Mutating a nanobody against a Stenotrophomonas DUF306 protein

The target is a DUF306 domain-containing protein from Stenotrophomonas: MVLTGCGYKTETGTGLLTEFEYLGCAGDWNETIYDPEVTVSGTPGAATFLVRNPAGCGYDQGSNGKARVDGNTLKLDYTLSSSGGDMAACICEYRARFLISGLPADVTKVRVNGDKARLKGDLIRTSEAPPR

The starting nanobody, numbered sequentially and not by an antibody scheme, is: QVQLVESGGGMVQPGGSLRLSCAASGFTIRDAESSWVRRAPGKGPEWVSTIIPNIGSTSYADSVKGRFTISRDNAKNTLYLQMNSLKPEDTALYYCTAIDFTRTSGGRRVSFYWGQGTQVTVSS

A model of the two together, with the target as the first chain:
């Protein structure tokens, strides 16, 4: 396993966003569509939103995770930065984990840093129907 | 025909200020991940600052944080770098770069653009 971004910090909170973790670049983005993607798992009290975010290569830090609900949209934001590394003409698959508690039932969409995100899995919300 | 054209470089004494501009044509700056990158004599490229598409969050290298400010004017399709409290180590060729995340009906596409650079020289 090749580790990148050693020393990433987990951020914790007590509201909608209870934990944020930057996971670094998982390699080059190798899809033809450059939309963010969010994979959802867990429970309404502890739902993991794993974000795959395409952005320029060269960032080695991720911080300031935020989550808020605006109408029917969950907005997940965070900052990518570099401690002084070179920028390269490539797109990395940056990963981040947002731990969400109590997502309202009327949320149907997710945005990452302002961009529409593709959703893998169903949103896990406070009034989620039992699985079939 | 995409262009990024930098301007505003020059010579300035330590402690001085300069404002760099990067006029974009052929794409919409609001949709781009836009950055300033600099190359000092004898060194490789160094990332300076980025402004992301749409919401426009900004980030800075530690060496310039608190002294430099990236911004954009979407109406003029122009990226800026305000440089204050300049130091001799800021001497470099400054490039405007953009990753154009143009949205199509099928999702976002990507193209990479670089300008020719504008020289900043900080010396007594």
């Amino acid at each position: 396993m090749v580790l990148t971004g050693c020393g990433y910090k987990t951020e914790t909170g007590t509201g909608l966003l209870t934990e944020f973790e930057y996971l670094g670049c998982a390699g080059d983005w190798n899809e033809t569509i450059y939309d963010p993607e969010v994979t959802v798992s867990g429970t309404p009290g502890a739902a993991t939103f794993l974000v795959r975010n395409p952005a320029g290569c060269g960032y080695d830090q991720g911080s300031n995770g935020k989550a808020r609900v605006d109408g029917n949209t969950l907005k997940l934001d965070y900052t990518l930065s570099s401690s002084g590394g070179d920028m390269a003409a490539c797109i990395c698959e940056y990963r981040a984990r947002f731990l969400i508690s109590g997502l309202p039932a009327d949320v149907t969409k997710v945005r990452v840093n302002g961009d529409k995100a593709r959703l893998k899995g169903d949103l896990i919300r406070t009034s989620e129907a039992p699985p079939r | 025909q995409v262009q990024l054209v930098e301007s505003g470089g020059g010579m300035v004494q330590p402690g001085g200020s300069l404002r760099l501009s990067c006029a974009a044509s052929g794409f919409t700056i609001r949709d781009a991940e836009s950055s300033w990158v600099r190359r000092a004599p004898g060194k490789g490229p160094e990332w300076v600052s980025t402004i992301i598409p749409n919401i426009g969050s900004t980030s800075y290298a530690d060496s310039v944080k608190g002294r430099f400010t990236i911004s954009r004017d979407n109406a003029k399709n122009t990226l800026y770098l305000q440089m204050n409290s300049l130091k001799p180590e800021d001497t470099a060729l400054y490039y405007c770069t953009a990753i154009d995340f143009t949205r199509t009906s099928g999702g976002r596409r990507v193209s990479f653009y670089w300008g020719q650079g504008t020289q900043v020289t900080v010396s007594s």

All structures and outcomes below are computed predictions, and none has been checked by experiment.

Step 1. What does F101M, in the binder's CDR3, do?

Prediction: The mutant is a better predicted binder and becomes the best design so far. Phe101 rested against target Tyr34, and methionine keeps that contact while also reaching target Pro54. A flexible nonpolar chain may fit between these residues more easily than a rigid ring.

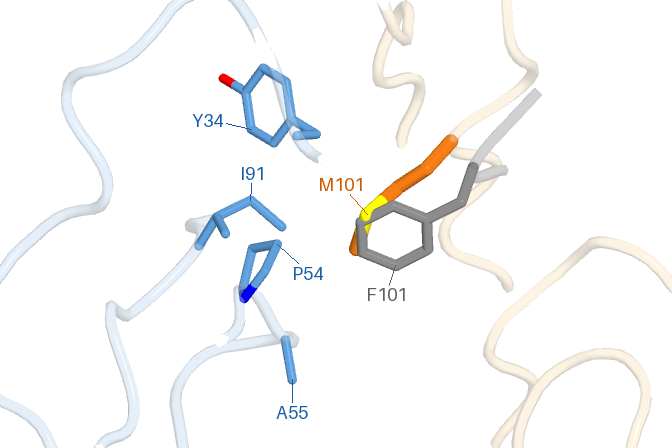
F101M beside target Tyr34, Pro54, Ala55 and Ile91, with the old side chain in gray, the new one in orange and target residues in blue. These views use one predicted model apiece and draw its polar contacts as dashes; the text counts only contacts that most of the models share.

Step 2. What happens when I55V and T58I in CDR2 are combined with F112Q in CDR3?

Prediction: The combination is computed to be highly unfavorable and is dropped. Binder Ile55 lay against target Asn113 and Gly114, binder Thr58 only grazed target Thr79, and binder Phe112 covered target Ala89, Cys90 and Ile91. The mutant cannot be placed reliably on the target. A polar glutamine on that nonpolar patch is a plausible cause, but this step does not separate the mutations.

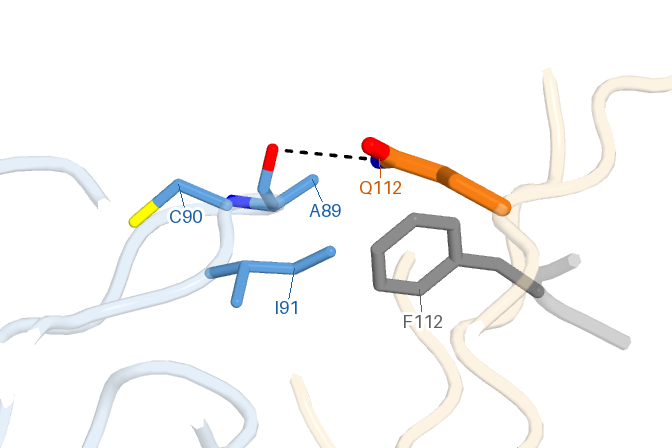
F112Q with target Ala89, Cys90 and Ile91.

Step 3. How does I55N in CDR2 fare?

Prediction: It is predicted to be harmless but brings no gain, so it is not kept. Asparagine stays against target Asn113, gives up Gly114 and hydrogen-bonds to target Asp77. Elsewhere, binder Asn54 gains a hydrogen bond to target Asp115, and binder Met101 reaches target Ile91. The new polar bonds may only repay the cost of displacing water.

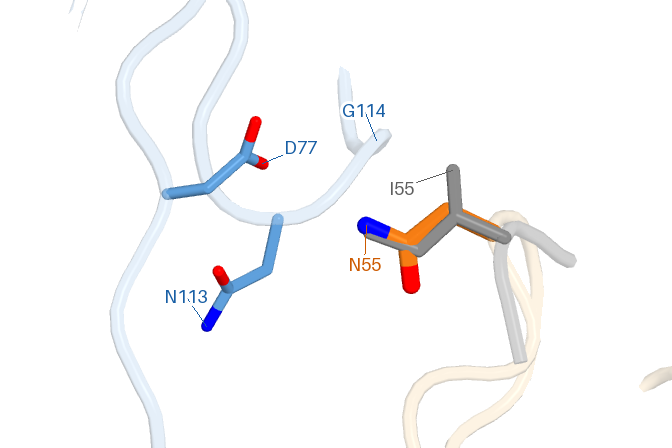
I55N with target Asp77, Asn113 and Gly114.

Step 4. What if CDR3 takes R103K, R108K and F112H together?

Prediction: The result is a far poorer predicted binder and is discarded. Binder Arg103 formed a salt bridge with target Asp35, while binder Arg108 paired with target Asp35 and Asp115 and leaned on Tyr34. No trustworthy bound arrangement emerges for the mutant. The lysines preserve charge, whereas histidine brings polarity to the patch that binder Phe112 covered, but the blame cannot be assigned to any one change.

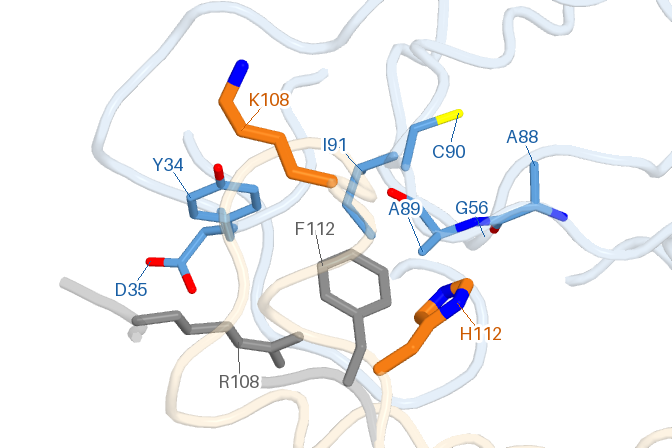
R108K and F112H, overlaid on the earlier design's pose, near target Tyr34, Asp35, Ala89, Cys90 and Ile91.

Step 5. What does F112K do on its own?

Prediction: It is predicted to be very harmful, and the binder retains Phe112. With the ring gone from target Ala89, Cys90 and Ile91, the nanobody has no well-defined position on the target. Lysine probably suits this patch badly because those residues offer nothing to balance its charge.

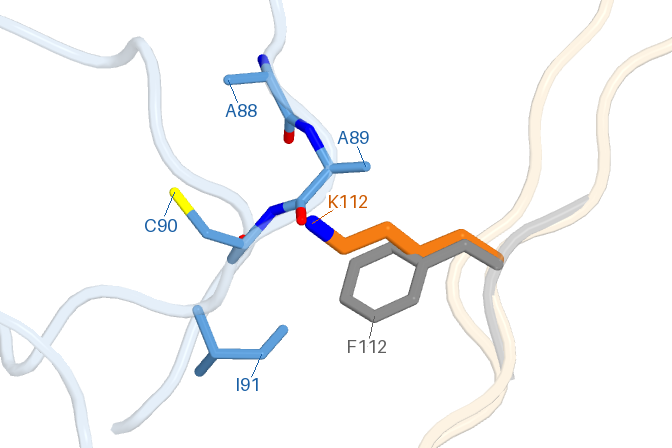
F112K, overlaid on the earlier design's pose, with target Ala88, Ala89, Cys90 and Ile91.

Step 6. And F112S, a small, uncharged side chain at the same position?

Prediction: This is computed to be strongly unfavorable and is also dropped. Again the complex cannot be modelled with confidence, so charge alone does not explain the previous result. Serine and lysine both remove a broad hydrophobic face, which is probably what target Ala89, Cys90 and Ile91 need.

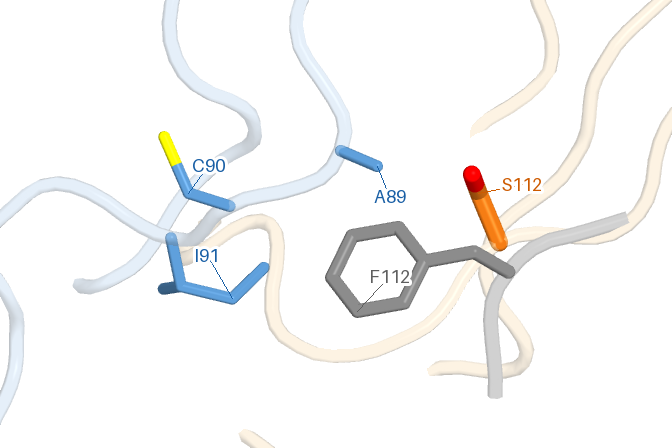
F112S, overlaid on the earlier design's pose, with target Ala89, Cys90 and Ile91.

Step 7. What is the effect of R108F in CDR3?

Prediction: The mutant is a much poorer predicted binder and is set aside. Arginine touched target Tyr34 and formed salt bridges with Asp35 and Asp115, and with phenylalanine no dependable pose is found. A bulky, uncharged ring may be a poor neighbor for these acidic loops.

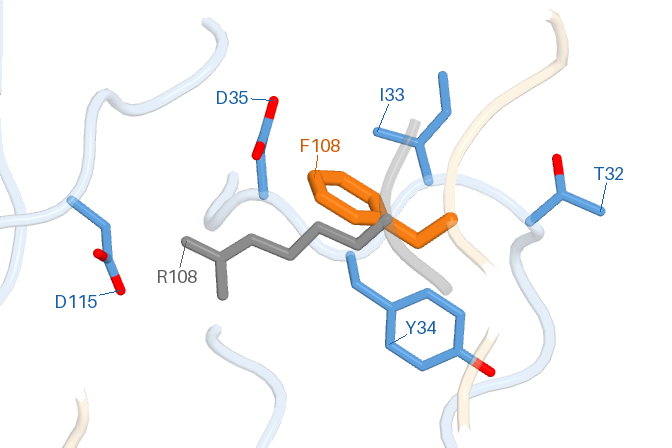
R108F near target Tyr34, Asp35 and Asp115.

Step 8. What comes of I52F in CDR2 together with T102P and R108K in CDR3?

Prediction: The set is computed to be favorable, and all three mutations join F101M in the best design so far. Binder Ile52 touched target Asn113, whereas Phe52 lies against target Tyr59 and Leu80. Binder Pro102 meets target Tyr34, where threonine had no lasting contact. Binder Lys108 gives up the arginine's contacts and has no steady partner. Elsewhere, binder Asn54 gains a hydrogen bond to target Asp115, Met101 reaches target Ile91, and Arg103 loses its salt bridge to target Asp35.

Added nonpolar packing may outweigh the lost salt bridges, though no single mutation can take the credit. The salt bridges of binder Arg108 appear dispensable here, so the harm in step 7 may have come from the ring, the missing charge or the lack of compensating changes.

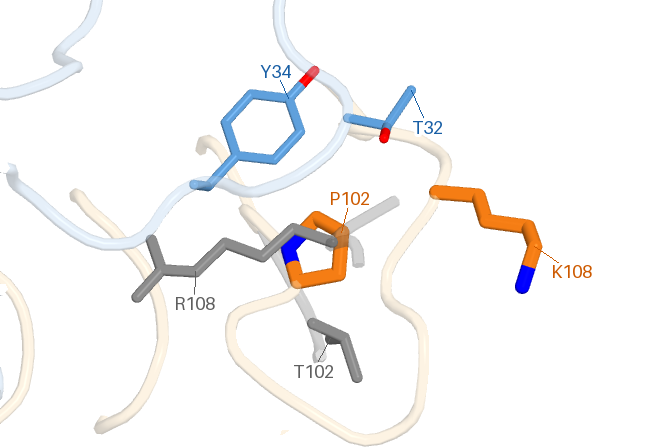
R108K and T102P near target Thr32 and Tyr34, with the old binder overlaid on the new pose.

Step 9. How does the design respond to N54Y in CDR2?

Prediction: The change is computed to be about neutral and is not carried forward. Tyrosine replaces the hydrogen bond to target Asp115 with simple packing against the same residue, apparently an even trade.

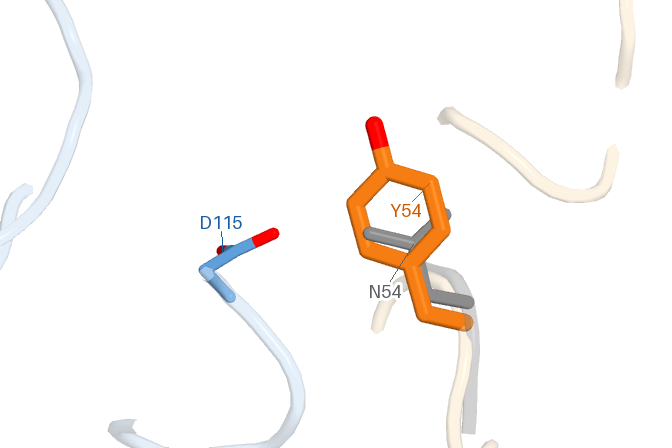
N54Y with target Asp115.

Step 10. What does I55N do now that the binder carries Phe52 nearby?

Prediction: It is again predicted to be harmless without helping, and Ile55 stays. Asparagine loses touch with target Gly114, remains against Asn113, and hydrogen-bonds to target Asp77 and the Asn113 backbone. In both backgrounds, extra hydrogen bonds at this position do not translate into a better design.

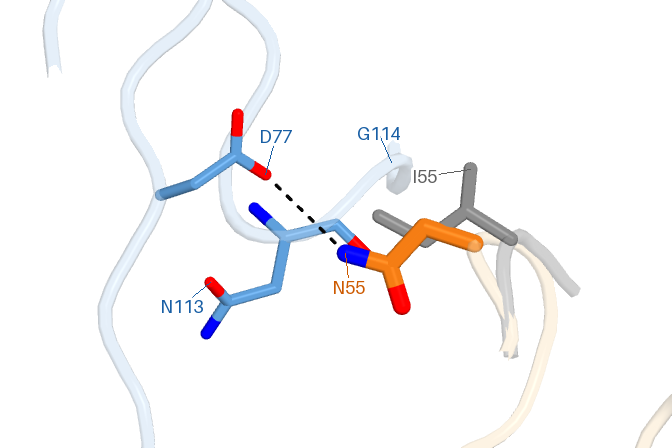
I55N beside target Asp77, Asn113 and Gly114.

Step 11. What about F52S in CDR2 with M101I and R103K in CDR3?

Prediction: Together they give a far poorer predicted binder, and none is kept. Binder Phe52 had contacted target Tyr59 and Leu80, Met101 sat among target Tyr34, Pro54 and Ile91, and Arg103 paired with target Asp115. The mutant's placement is too uncertain to read contacts from. Serine removes a ring, isoleucine branches near the backbone and lysine reshapes the charged tip, and any of these could contribute.

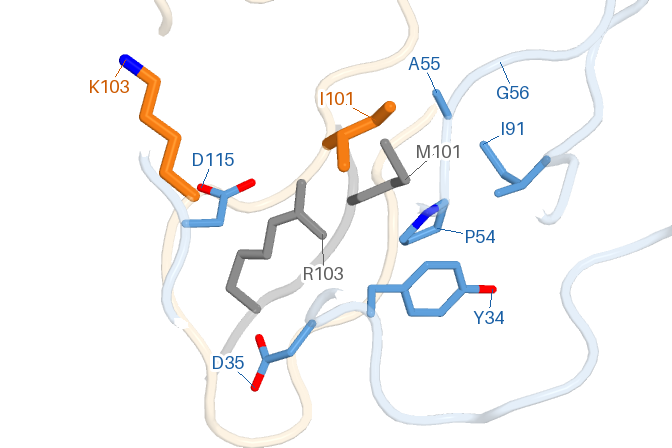
M101I and R103K near target Tyr34, Asp35, Pro54, Ile91 and Asp115.

Step 12. What does N54R in CDR2 do?

Prediction: It is predicted to be helpful and is added to the best design so far. The hydrogen bond to target Asp115 becomes a salt bridge. Since tyrosine here made little difference, the gain probably comes from placing positive charge by the aspartate rather than from size alone.

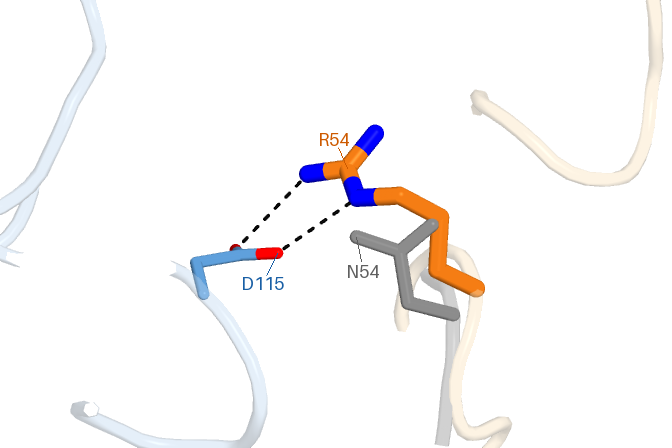
N54R with target Asp115.

Step 13. How does E33F in CDR1 turn out?

Prediction: It is computed to be highly unfavorable, so the binder keeps Glu33. Glutamate hydrogen-bonded to target Tyr59 and the backbone of Gly56 while nestling against Ala55 and Tyr59. The mutant yields no convincing complex. A phenylalanine side chain cannot make those bonds and may also be too bulky for the site.

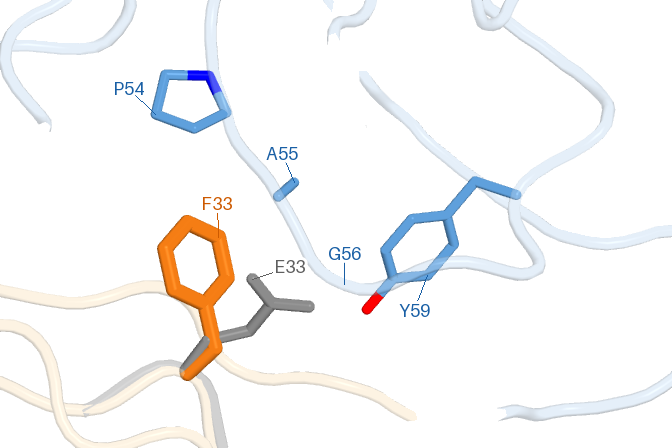
E33F, overlaid on the earlier design's pose, with target Pro54, Ala55, Gly56 and Tyr59.

Step 14. What happens with T50W in CDR2?

Prediction: The mutation is predicted to be very harmful and is rejected. Like threonine, tryptophan touches and hydrogen-bonds to target Tyr59, and it also reaches target Ser82 and Met87. However, the binder's framework residue Trp47 loses its contacts with target Tyr59, Ser81 and Ser82. The large new ring seems to displace a neighbor that was already well seated.

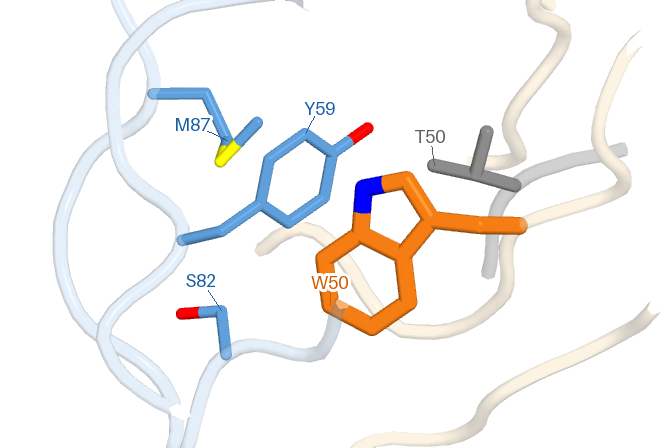
T50W with target Tyr59, Ser82 and Met87.

Step 15. And T50L at the same position?

Prediction: This mutant is also a much poorer predicted binder, and Thr50 remains. Leucine touches target Tyr59 without the hydrogen bond, and binder Glu33 and Phe52 no longer press against that tyrosine. Both larger replacements disturb neighboring contacts, which suggests that there is room here only for a small side chain.

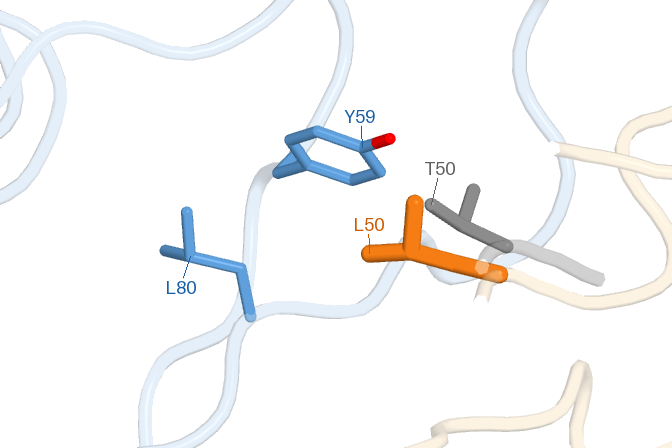
T50L with target Tyr59 and Leu80.

The best design overall carries I52F, N54R, F101M, T102P and R108K. It is a far better predicted binder than the starting nanobody, and its interface is modelled with confidence.

Its sequence is: QVQLVESGGGMVQPGGSLRLSCAASGFTIRDAESSWVRRAPGKGPEWVSTIFPRIGSTSYADSVKGRFTISRDNAKNTLYLQMNSLKPEDTALYYCTAIDMPRTSGGKRVSFYWGQGTQVTVSS

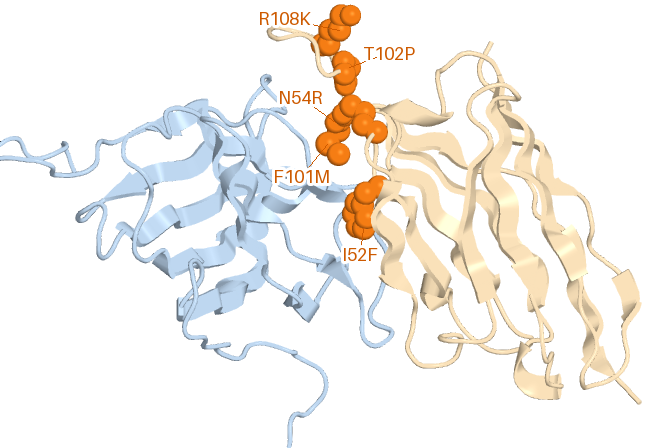
The whole final complex, with the target in pale blue, the binder in pale orange and the side chains that differ from the start as orange spheres.

What does this target want from a binder?

The predictions favor a close fit around target Tyr59, supplied by binder Glu33, Trp47, Thr50 and Phe52. Position 33 suits a hydrogen-bonding glutamate and position 50 a small polar side chain, with aromatic rings alongside. Binder Ser59, which was never varied, adds a hydrogen bond to the backbone of target Leu80.

They also favor nonpolar cover from CDR3. Binder Phe112 lies over target Ala89, Cys90 and Ile91, and the flexible Met101 fits among target Tyr34, Pro54 and Ile91, supported by binder Ile99 and Val110. The acidic loops are met by positive charge, with binder Arg54 paired to target Asp115 and Arg103 to target Asp35 and Asp115 in the final design. Binder position 55 accepts either isoleucine or asparagine.

The changes to avoid in the binder, as far as these predictions go, are polar or charged residues at 112, larger ones at 50, and phenylalanine at 33 or 108.